How does an antibody grip a surface where acidic side chains, which favor water, lie among small nonpolar patches? Covering the patches risks burying charges without partners. That is the problem posed by this site on a DUF7344 domain-containing protein from Halobacteria.

The target sequence is: MGFDDITEALGGRARRQVLVELLDHNPVDQPEAVTKDNAQEDEVRELQLTHTHLPKLDDMGYIVWDRDHRTIVKGPNWEEIEPVVRLLSDNRDQIPKDTF

The starting antibody Fv is: VH: EVQLVESGAEVKKPGASVKVSCKASGYTFTTHDMHWVRQAPGQRLEWMGWIGPYRGSTKYSQKFQDRVTITRDTSASTAYMELSSLRSEDTAIYYCARLDVNPSKRRSKTADITFGYWGQGTLVTVSS VL: QSALTQPASVSGSPGQSITISCTGTSSDIGGYNSVSWFQQHPGKAPKLMLYDASKRPSGVSSRFSGSKSGNTASLTISGLQAEDEADYYCSSRASNGKYVFGGGTKLTVL

In silico complex, binder last:
Amino acid sequence: MGFDDITEALGGRARRQVLVELLDHNPVDQPEAVTKDNAQEDEVRELQLTHTHLPKLDDMGYIVWDRDHRTIVKGPNWEEIEPVVRLLSDNRDQIPKDTF
Amino acid sequence: EVQLVESGAEVKKPGASVKVSCKASGYTFTTHDMHWVRQAPGQRLEWMGWIGPYRGSTKYSQKFQDRVTITRDTSASTAYMELSSLRSEDTAIYYCARLDVNPSKRRSKTADITFGYWGQGTLVTVSS
Amino acid sequence: QSALTQPASVSGSPGQSITISCTGTSSDIGGYNSVSWFQQHPGKAPKLMLYDASKRPSGVSSRFSGSKSGNTASLTISGLQAEDEADYYCSSRASNGKYVFGGGTKLTVL
Repeated sequence: MGFDDITEALGGRARRQVLVELLDHNPVDQPEAVTKDNAQEDEVRELQLTHTHLPKLDDMGYIVWDRDHRTIVKGPNWEEIEPVVRLLSDNRDQIPKDTF
Repeated sequence: EVQLVESGAEVKKPGASVKVSCKASGYTFTTHDMHWVRQAPGQRLEWMGWIGPYRGSTKYSQKFQDRVTITRDTSASTAYMELSSLRSEDTAIYYCARLDVNPSKRRSKTADITFGYWGQGTLVTVSS
Repeated sequence: QSALTQPASVSGSPGQSITISCTGTSSDIGGYNSVSWFQQHPGKAPKLMLYDASKRPSGVSSRFSGSKSGNTASLTISGLQAEDEADYYCSSRASNGKYVFGGGTKLTVL
């Protein structure tokens, strides 16, 4: 896989948040619905995560999404994307604040 | 060969603090979370918390969160657990354990998450 | 906050089979949670014997097998040998990334 796949993976904030959390620790738990602001907004985020974002990262091999255990782990292609995620994470002061 | 080597036994008085070290070798230190688990004499294993070594994020058990601090020094490939305000019931063997995460290669879409490597344990005795 | 329930002790004769149970709730065993089993000899660190209820790490004898049904996980040791005499602990990884252990079971080989 090449840089076009990396940029596609990084093209969504929710996907960038998953990837940067995986830099810090492995595994990452799939979040339960968060009732911070509004339960309906939390349900929409969960649907987007499970129906769009996690499947996309899993299909690219950057993560493995273990649906049975609700966990997200570094995938077989993680080493291809990890240097780019690390570069972004290590230079947060030079990129938009909403990158992660 | 993966090895986790902990610091030597400690004797402390009530109210003091203890800091146990766990030096890792045989792998790249920043690739795996490090956990701390203790065992009082004749009692069950108790999970205390973990540290993600890359940025140093932590998660603690509710029982210990007010007294435990887990840190690391990546240049020394070493994790630390500090327990403060010691009491006699804190007398225990303190273990570090590496969390292993092994994803499935193909279509099963599973990951094996295990404690495959443990330190030898550090006895901390709290007595007056 | 929660502990997994194990029998305090079990015993068996060489060559026999024994089973150790580990019972929790739908939030720690019965759900999507992964269960592990550890063997601990006196004065030694725990050794992983089974993970995800039934999988064996490399180097662990096939005499050790496991299963999970509902809120109960089981460890079965067949062909008991004297060196199997040890304490056995189950553990579970909860959904919030925290871990819980059972109280332990002392296995005596007669």

Nothing here is measured in a laboratory: every structure and every outcome is computed. Binder residues carry H: for the heavy chain or L: for the light chain and are numbered sequentially along each, while target residues have no prefix.

At the start, CDR-H2 meets Leu23 to His25 and the helix bearing Arg86 and Asp90. CDR-H3 reaches across Pro27, Val64 and Val73, and the light chain faces Asp29, Glu32 and His69. Each round alters the working design, the best so far, and is judged against it.

We begin with H:Gly52→Asp and H:Pro53→Phe. Both original residues graze Asp24, and the glycine also brushes His25. The binder bearing this pair is predicted to stick far less well, and no reliable pose emerges. An acid beside Asp24 could be repelled, or the larger side chains could crowd the loop.

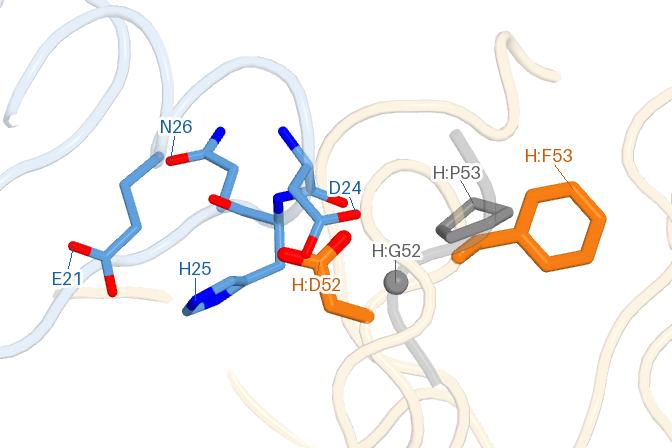
H:Gly52→Asp and H:Pro53→Phe are overlaid on the earlier pose near Asp24 and His25, with old side chains gray, new ones orange and target residues blue. Throughout, dashed lines are the polar contacts of just the one model drawn; the description keeps to bonds found in a majority of the models.

Next come H:Asp33→Asn and L:Tyr32→Glu. The aspartate rests against His25, while the tyrosine hydrogen-bonds to Glu32 and lies against His69 and Arg70. With these installed, the binder is expected to prove far inferior. The asparagine only skims His25, and the glutamate retains just His69. Weaker contact with His25 or added negative charge near Glu32 may be responsible.

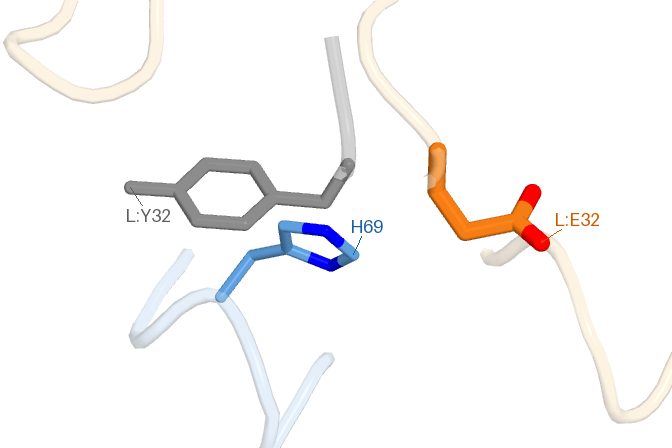
L:Tyr32→Glu is shown beside His69, with the old binder overlaid on the new pose.

The third round combines H:Tyr54→Leu, L:Tyr32→Arg and L:Asp52→Leu. H:Tyr54 lies against Leu23 and Arg86 and hydrogen-bonds to Asp90, L:Tyr32 meets Glu32, His69 and Arg70, and L:Asp52 bonds to His69. The prediction: no real change in binding. H:Leu54 still covers Leu23 and Arg86, while both light-chain positions largely let go. Their contacts seem dispensable, unless new CDR-H2 backbone bonds to Asp24 compensate.

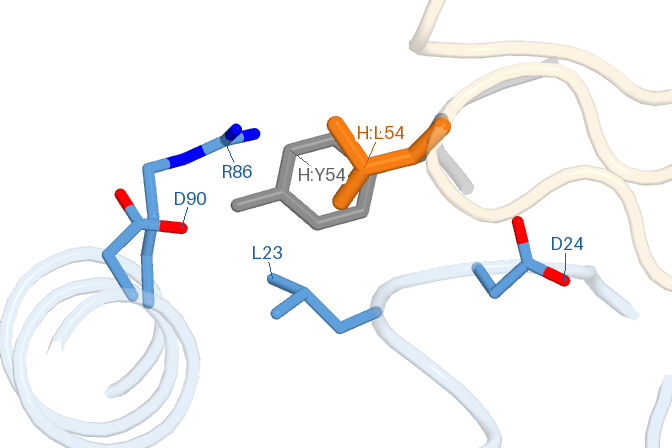
H:Tyr54→Leu is shown with Leu23, Asp24, Arg86 and Asp90.

Now take H:Ala111→Gly, L:Arg93→Val and L:Ser95→Thr. The alanine touches Val73 and bonds to Asp66 through its backbone, the arginine forms a salt bridge with Asp29, and the serine grazes Asp29 and Glu32. This binder is predicted to hold the target far more weakly. The glycine and valine make no lasting contact, and the pose shifts. Losing a charge pair while making CDR-H3 more flexible is a plausible cause.

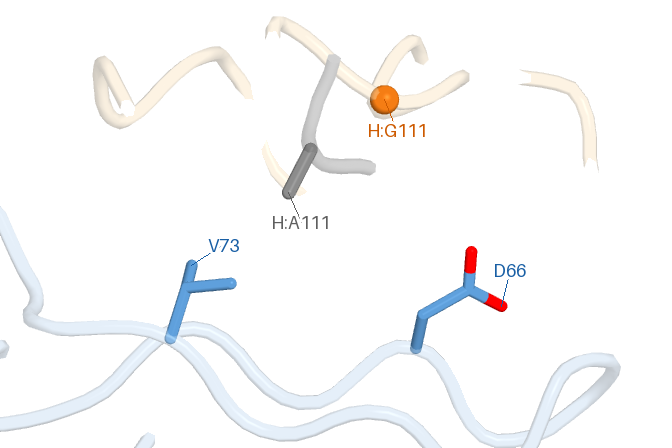
H:Ala111→Gly is shown with Asp66 and Val73.

H:Tyr54→Phe removes the hydroxyl that bonds to Asp90, and L:Ser95→Asn replaces a marginal neighbor of Asp29 and Glu32. With both installed, the binder should prove equivalent, by the computation. The phenylalanine stays against Leu23 and Arg86, and the asparagine only brushes Glu32. The hydroxyl's bond apparently adds little, perhaps because water serves Asp90 equally well.

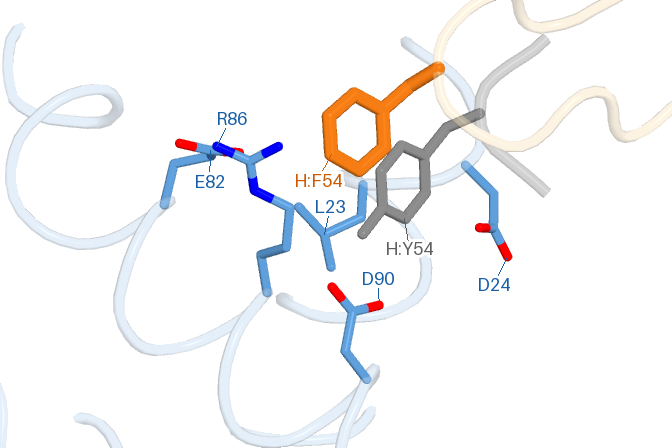
H:Tyr54→Phe is shown with Leu23, Arg86 and Asp90.

H:Tyr54→Phe then returns alongside H:Thr31→Glu and H:Lys109→Leu. The threonine just reaches Lys74, and the lysine forms a salt bridge with Asp58. The predicted result: a worse binder. The glutamate stays marginal, the leucine merely skims Val64 and Trp65, and CDR-H3 loses contacts with Pro27, Val64 and Asp66. Since the phenylalanine was tolerated before, suspicion falls on the lost bridge or the added acid.

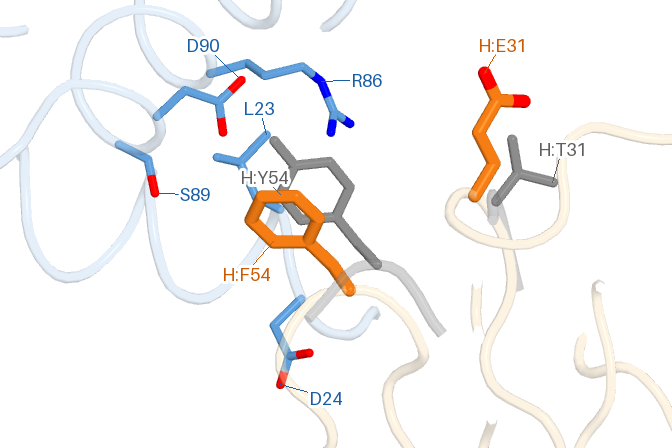
H:Tyr54→Phe and H:Thr31→Glu are shown with Leu23, Asp24, Arg86 and Asp90.

Round seven pairs H:Val101→Leu with L:Gly97→Asn. The valine nestles against Asn26 and Val73, and the glycine's backbone bonds to Asp29. The binder bearing them is expected to stick far worse, and its position on the target becomes uncertain. Both substitutions add bulk, so either site may lack room, though there is no dependable structure to confirm this.

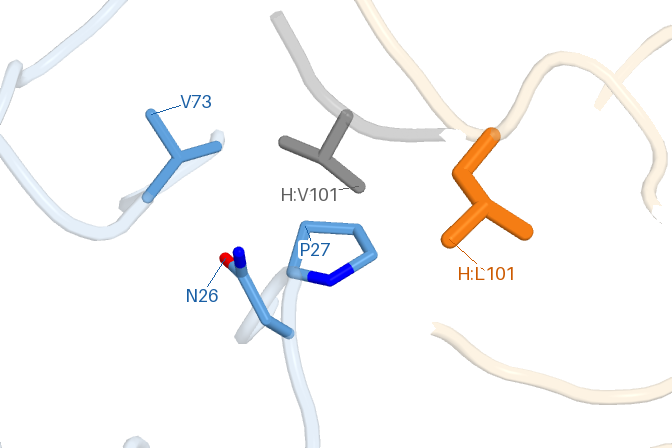
H:Val101→Leu is overlaid on the earlier pose near Asn26, Pro27 and Val73.

H:Ser57→Lys and L:Gly31→Arg each add positive charge. The serine brushes Asp24 and His25, and the glycine has no stable contact. With these installed, the binder is predicted to prove superior. The lysine lies along Asp24 and His25, the arginine grazes His69, and H:Asp33 gains a bond to the Asn26 backbone. Long basic side chains plausibly suit this acidic surface. Both enter the working design.

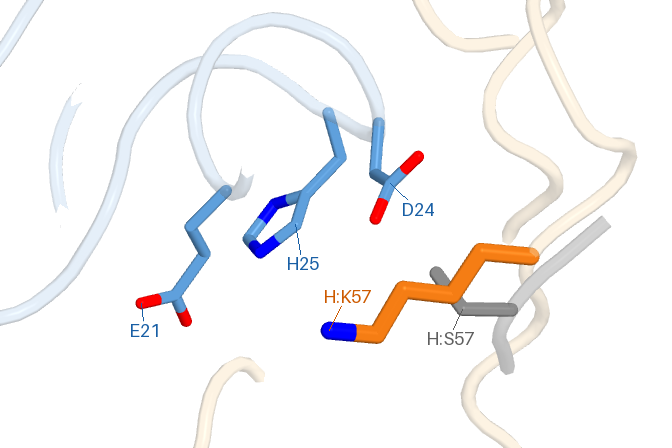
H:Ser57→Lys is shown with Glu21, Asp24 and His25.

The next substitutions are H:Pro53→His and L:Asn96→Gly, at residues that lightly touch Asp24 and Asp29, respectively. The computed outcome: a better binder. The histidine rests against His25 and hydrogen-bonds to Lys74 and the Leu23 backbone. Its own backbone also bonds to that of Asp24. The glycine remains peripheral, although L:Arg93 now leans on Thr71. Either the new bonds or a relaxed CDR-L3 could contribute, and both substitutions are kept.

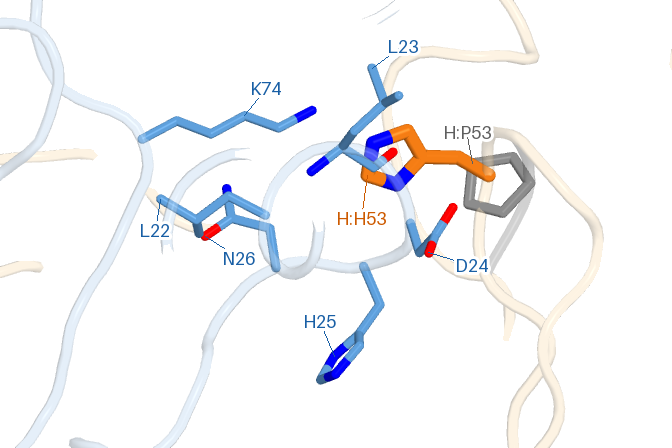
H:Pro53→His is shown with Leu23, Asp24, His25 and Lys74.

Consider H:Tyr54→Lys, H:Lys57→Gln and L:Gly97→Ser. The tyrosine still meets Leu23, Arg86 and Asp90, the lysine now forms a salt bridge with Glu21, and the glycine grazes Asp29. This binder is predicted to adhere far worse. H:Lys54 pairs with Glu82 but gives up Leu23 and sits near the like charge of Arg86, while the glutamine and serine make only glancing contact. Positive charge probably helps only where its neighbors suit it, though any of these substitutions may contribute.

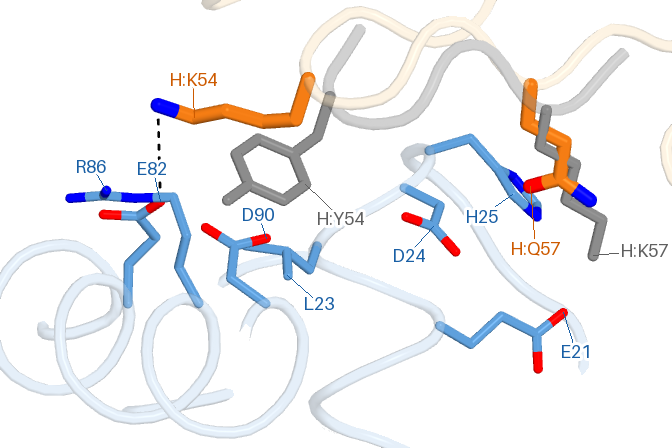
H:Tyr54→Lys and H:Lys57→Gln are shown with Glu21, Leu23, Glu82 and Arg86.

H:Lys57→Ser restores the starting residue, together with L:Arg93→Tyr and L:Ser95→Thr. The lysine pairs with Glu21, the arginine pairs with Asp29 and touches Pro27 and Thr71, and L:Ser95 skims Asp29. With these installed, the binder is expected to prove inferior. The tyrosine keeps the arginine's neighbors and hydrogen-bonds to Asp29, but both salt bridges disappear. Neutral contacts may be an incomplete replacement for charge here.

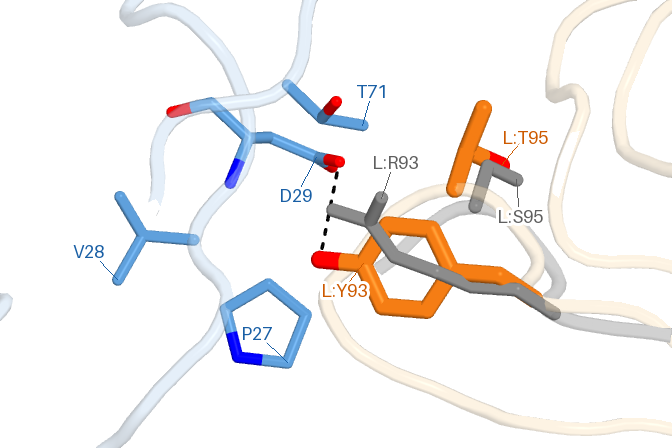
L:Arg93→Tyr and L:Ser95→Thr are shown with Pro27, Asp29 and Thr71.

Another reversion, H:His53→Pro, comes with H:Thr31→Ser and H:Ser108→Thr. The histidine engages Leu23 to His25 and Lys74, the threonine grazes Lys74, and the serine has no lasting partner. The prediction: binding essentially unchanged. The proline gives up the histidine's bonds, while H:Tyr54 gains contact with Asp24 and Ser89. That may compensate, but it also warns against crediting the histidine alone for the earlier gain.

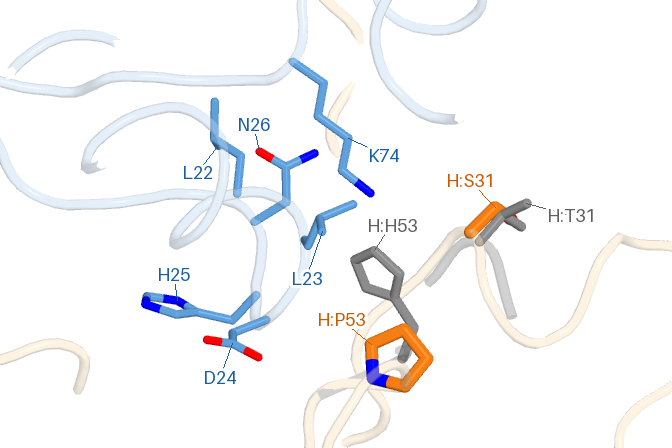
H:His53→Pro and H:Thr31→Ser are shown with Leu23, Asp24, His25 and Lys74.

H:Tyr54→Pro replaces the ring lying against Leu23 and Arg86, and L:Asn33→Ser shortens a side chain resting on His69. The binder bearing these is predicted to stick about as well as the working design. The proline keeps both neighbors, and the serine's backbone bonds to His69. As with leucine and phenylalanine, nonpolar contact seems sufficient at heavy position 54.

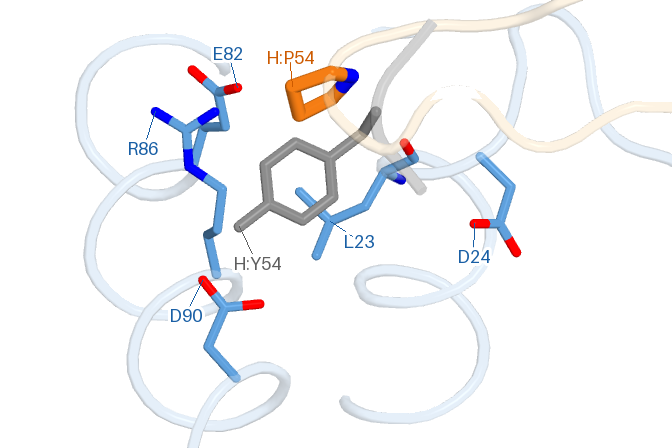
H:Tyr54→Pro is shown with Leu23, Arg86 and Asp90.

H:Trp50→His and H:Ile113→Ser shrink the hydrophobic side chains covering His25 and Pro27, respectively. With them installed, the binder is expected to prove markedly inferior. The histidine hydrogen-bonds to His25 and the serine still meets Pro27, but H:Asp33 loses its hold on His25 and Asn26. Smaller polar residues probably bury this loop less effectively, even when they still touch it.

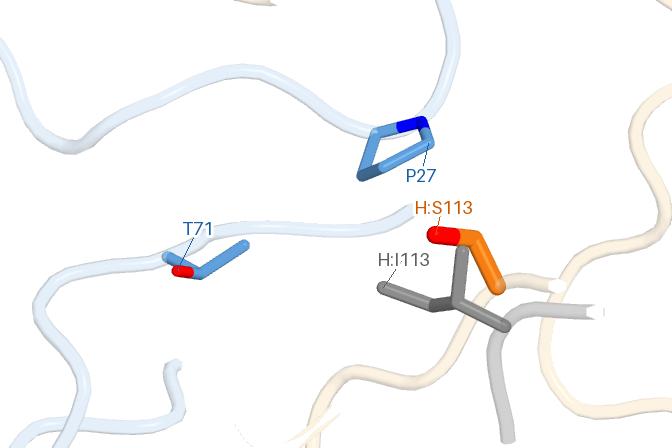
H:Ile113→Ser is shown with Pro27 and Thr71.

In CDR-H3, H:Asn102→Lys changes a residue with no steady partner, and H:Pro103→Ala changes one lying against Val64. The computed outcome: no appreciable change in binding. The alanine still reaches Val64, and the lysine finds no partner. The proline ring appears unnecessary, and a charge that meets nothing seems to earn little.

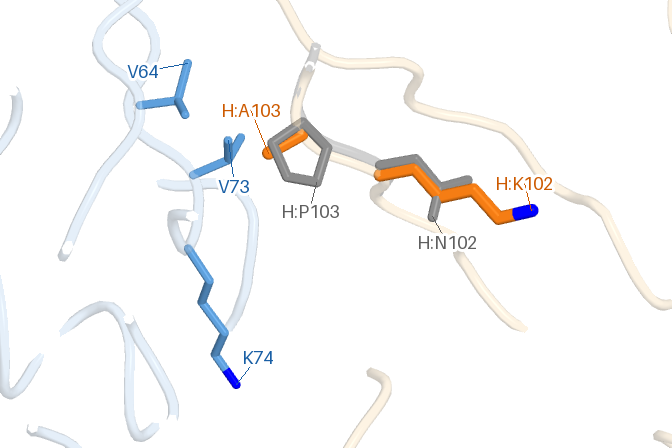
H:Pro103→Ala and H:Asn102→Lys are shown with Val64, Val73 and Lys74.

H:Arg55→Lys and L:Asn33→Leu follow. The arginine bonds to the Ser89 backbone and pairs with Asp90, but lies close to the similarly charged Arg92. The asparagine rests on His69. This binder is predicted to hold on about equally well. The lysine bonds to Ser89 and Asp24 without the Asp90 bridge and remains near Arg92, while the leucine keeps His69. Similar contacts, with the same possible repulsion, may explain the tie.

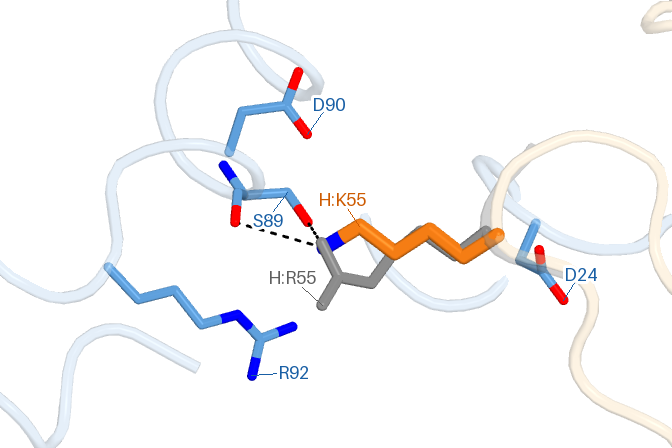
H:Arg55→Lys is shown with Asp24, Ser89, Asp90 and Arg92.

H:Arg55→His revisits that position between Ser89, Asp90 and Arg92. It comes with H:Pro103→Tyr, at the Val64 contact, and H:Arg106→Gly, which has no steady contact to lose. With these installed, the binder is predicted to prove superior. The histidine settles against Leu23 and Asp24 and bonds to Ser89, with no charge conflict at Arg92. The tyrosine spreads across Val64, Val73, Gly75 and Pro76, while the glycine stays clear of the target. Relieved repulsion and broader burial are both plausible reasons, and all three substitutions are kept.

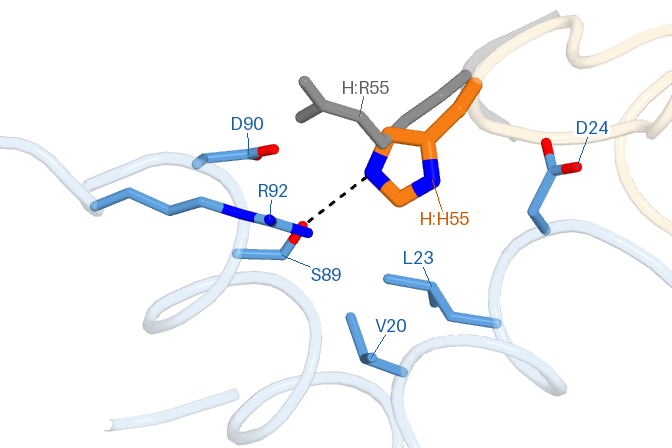
H:Arg55→His is shown with Leu23, Asp24, Ser89, Asp90 and Arg92.

This is the best design overall, with a confidently modelled interface and far better predicted binding than the start. It carries H:Pro53→His, H:Arg55→His, H:Ser57→Lys, H:Pro103→Tyr, H:Arg106→Gly, L:Gly31→Arg and L:Asn96→Gly.

Its sequence is: VH: EVQLVESGAEVKKPGASVKVSCKASGYTFTTHDMHWVRQAPGQRLEWMGWIGHYHGKTKYSQKFQDRVTITRDTSASTAYMELSSLRSEDTAIYYCARLDVNYSKGRSKTADITFGYWGQGTLVTVSS VL: QSALTQPASVSGSPGQSITISCTGTSSDIGRYNSVSWFQQHPGKAPKLMLYDASKRPSGVSSRFSGSKSGNTASLTISGLQAEDEADYYCSSRASGGKYVFGGGTKLTVL

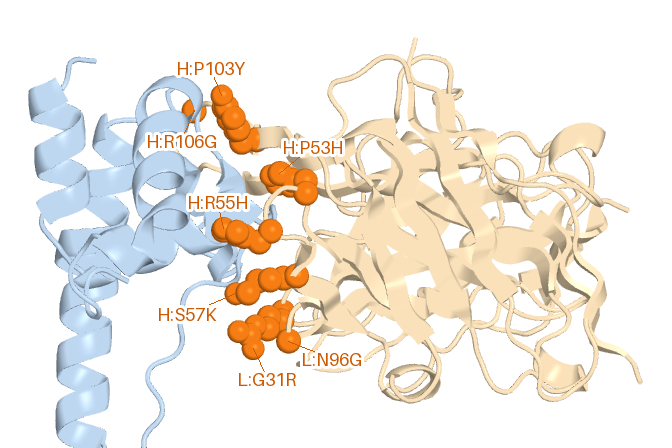
The whole final complex is shown with the target pale blue, the binder pale orange and the substituted side chains as orange spheres.

What does this target want? Because substitutions come in groups, the lessons are inferences. The predictions favor firm coverage of the loop from His25 to Pro27, with large hydrophobic residues at H:Trp50 and H:Ile113, supported by H:Asp33 and a compact H:Val101. They favor CDR-H2 backbone bonds to Asp24, a nonpolar surface at heavy position 54, a largely neutral hydrogen-bonding ring at H:His55, and a broad aromatic at H:Tyr103 over Val64 and Val73.

Basic side chains are favored opposite acids: H:Lys109 at Asp58, L:Arg93 at Asp29 and L:Arg31, which ends up paired with Glu32. H:Lys57 also appears useful near Asp24, although its bridge to Glu21 is dispensable. The predictions discourage added acids near Asp24 or Glu32, positive charge beside Arg86 and perhaps Arg92, extra bulk at H:Gly52 or L:Gly97, and trading the hydrophobic cover of His25 and Pro27 for small polar groups.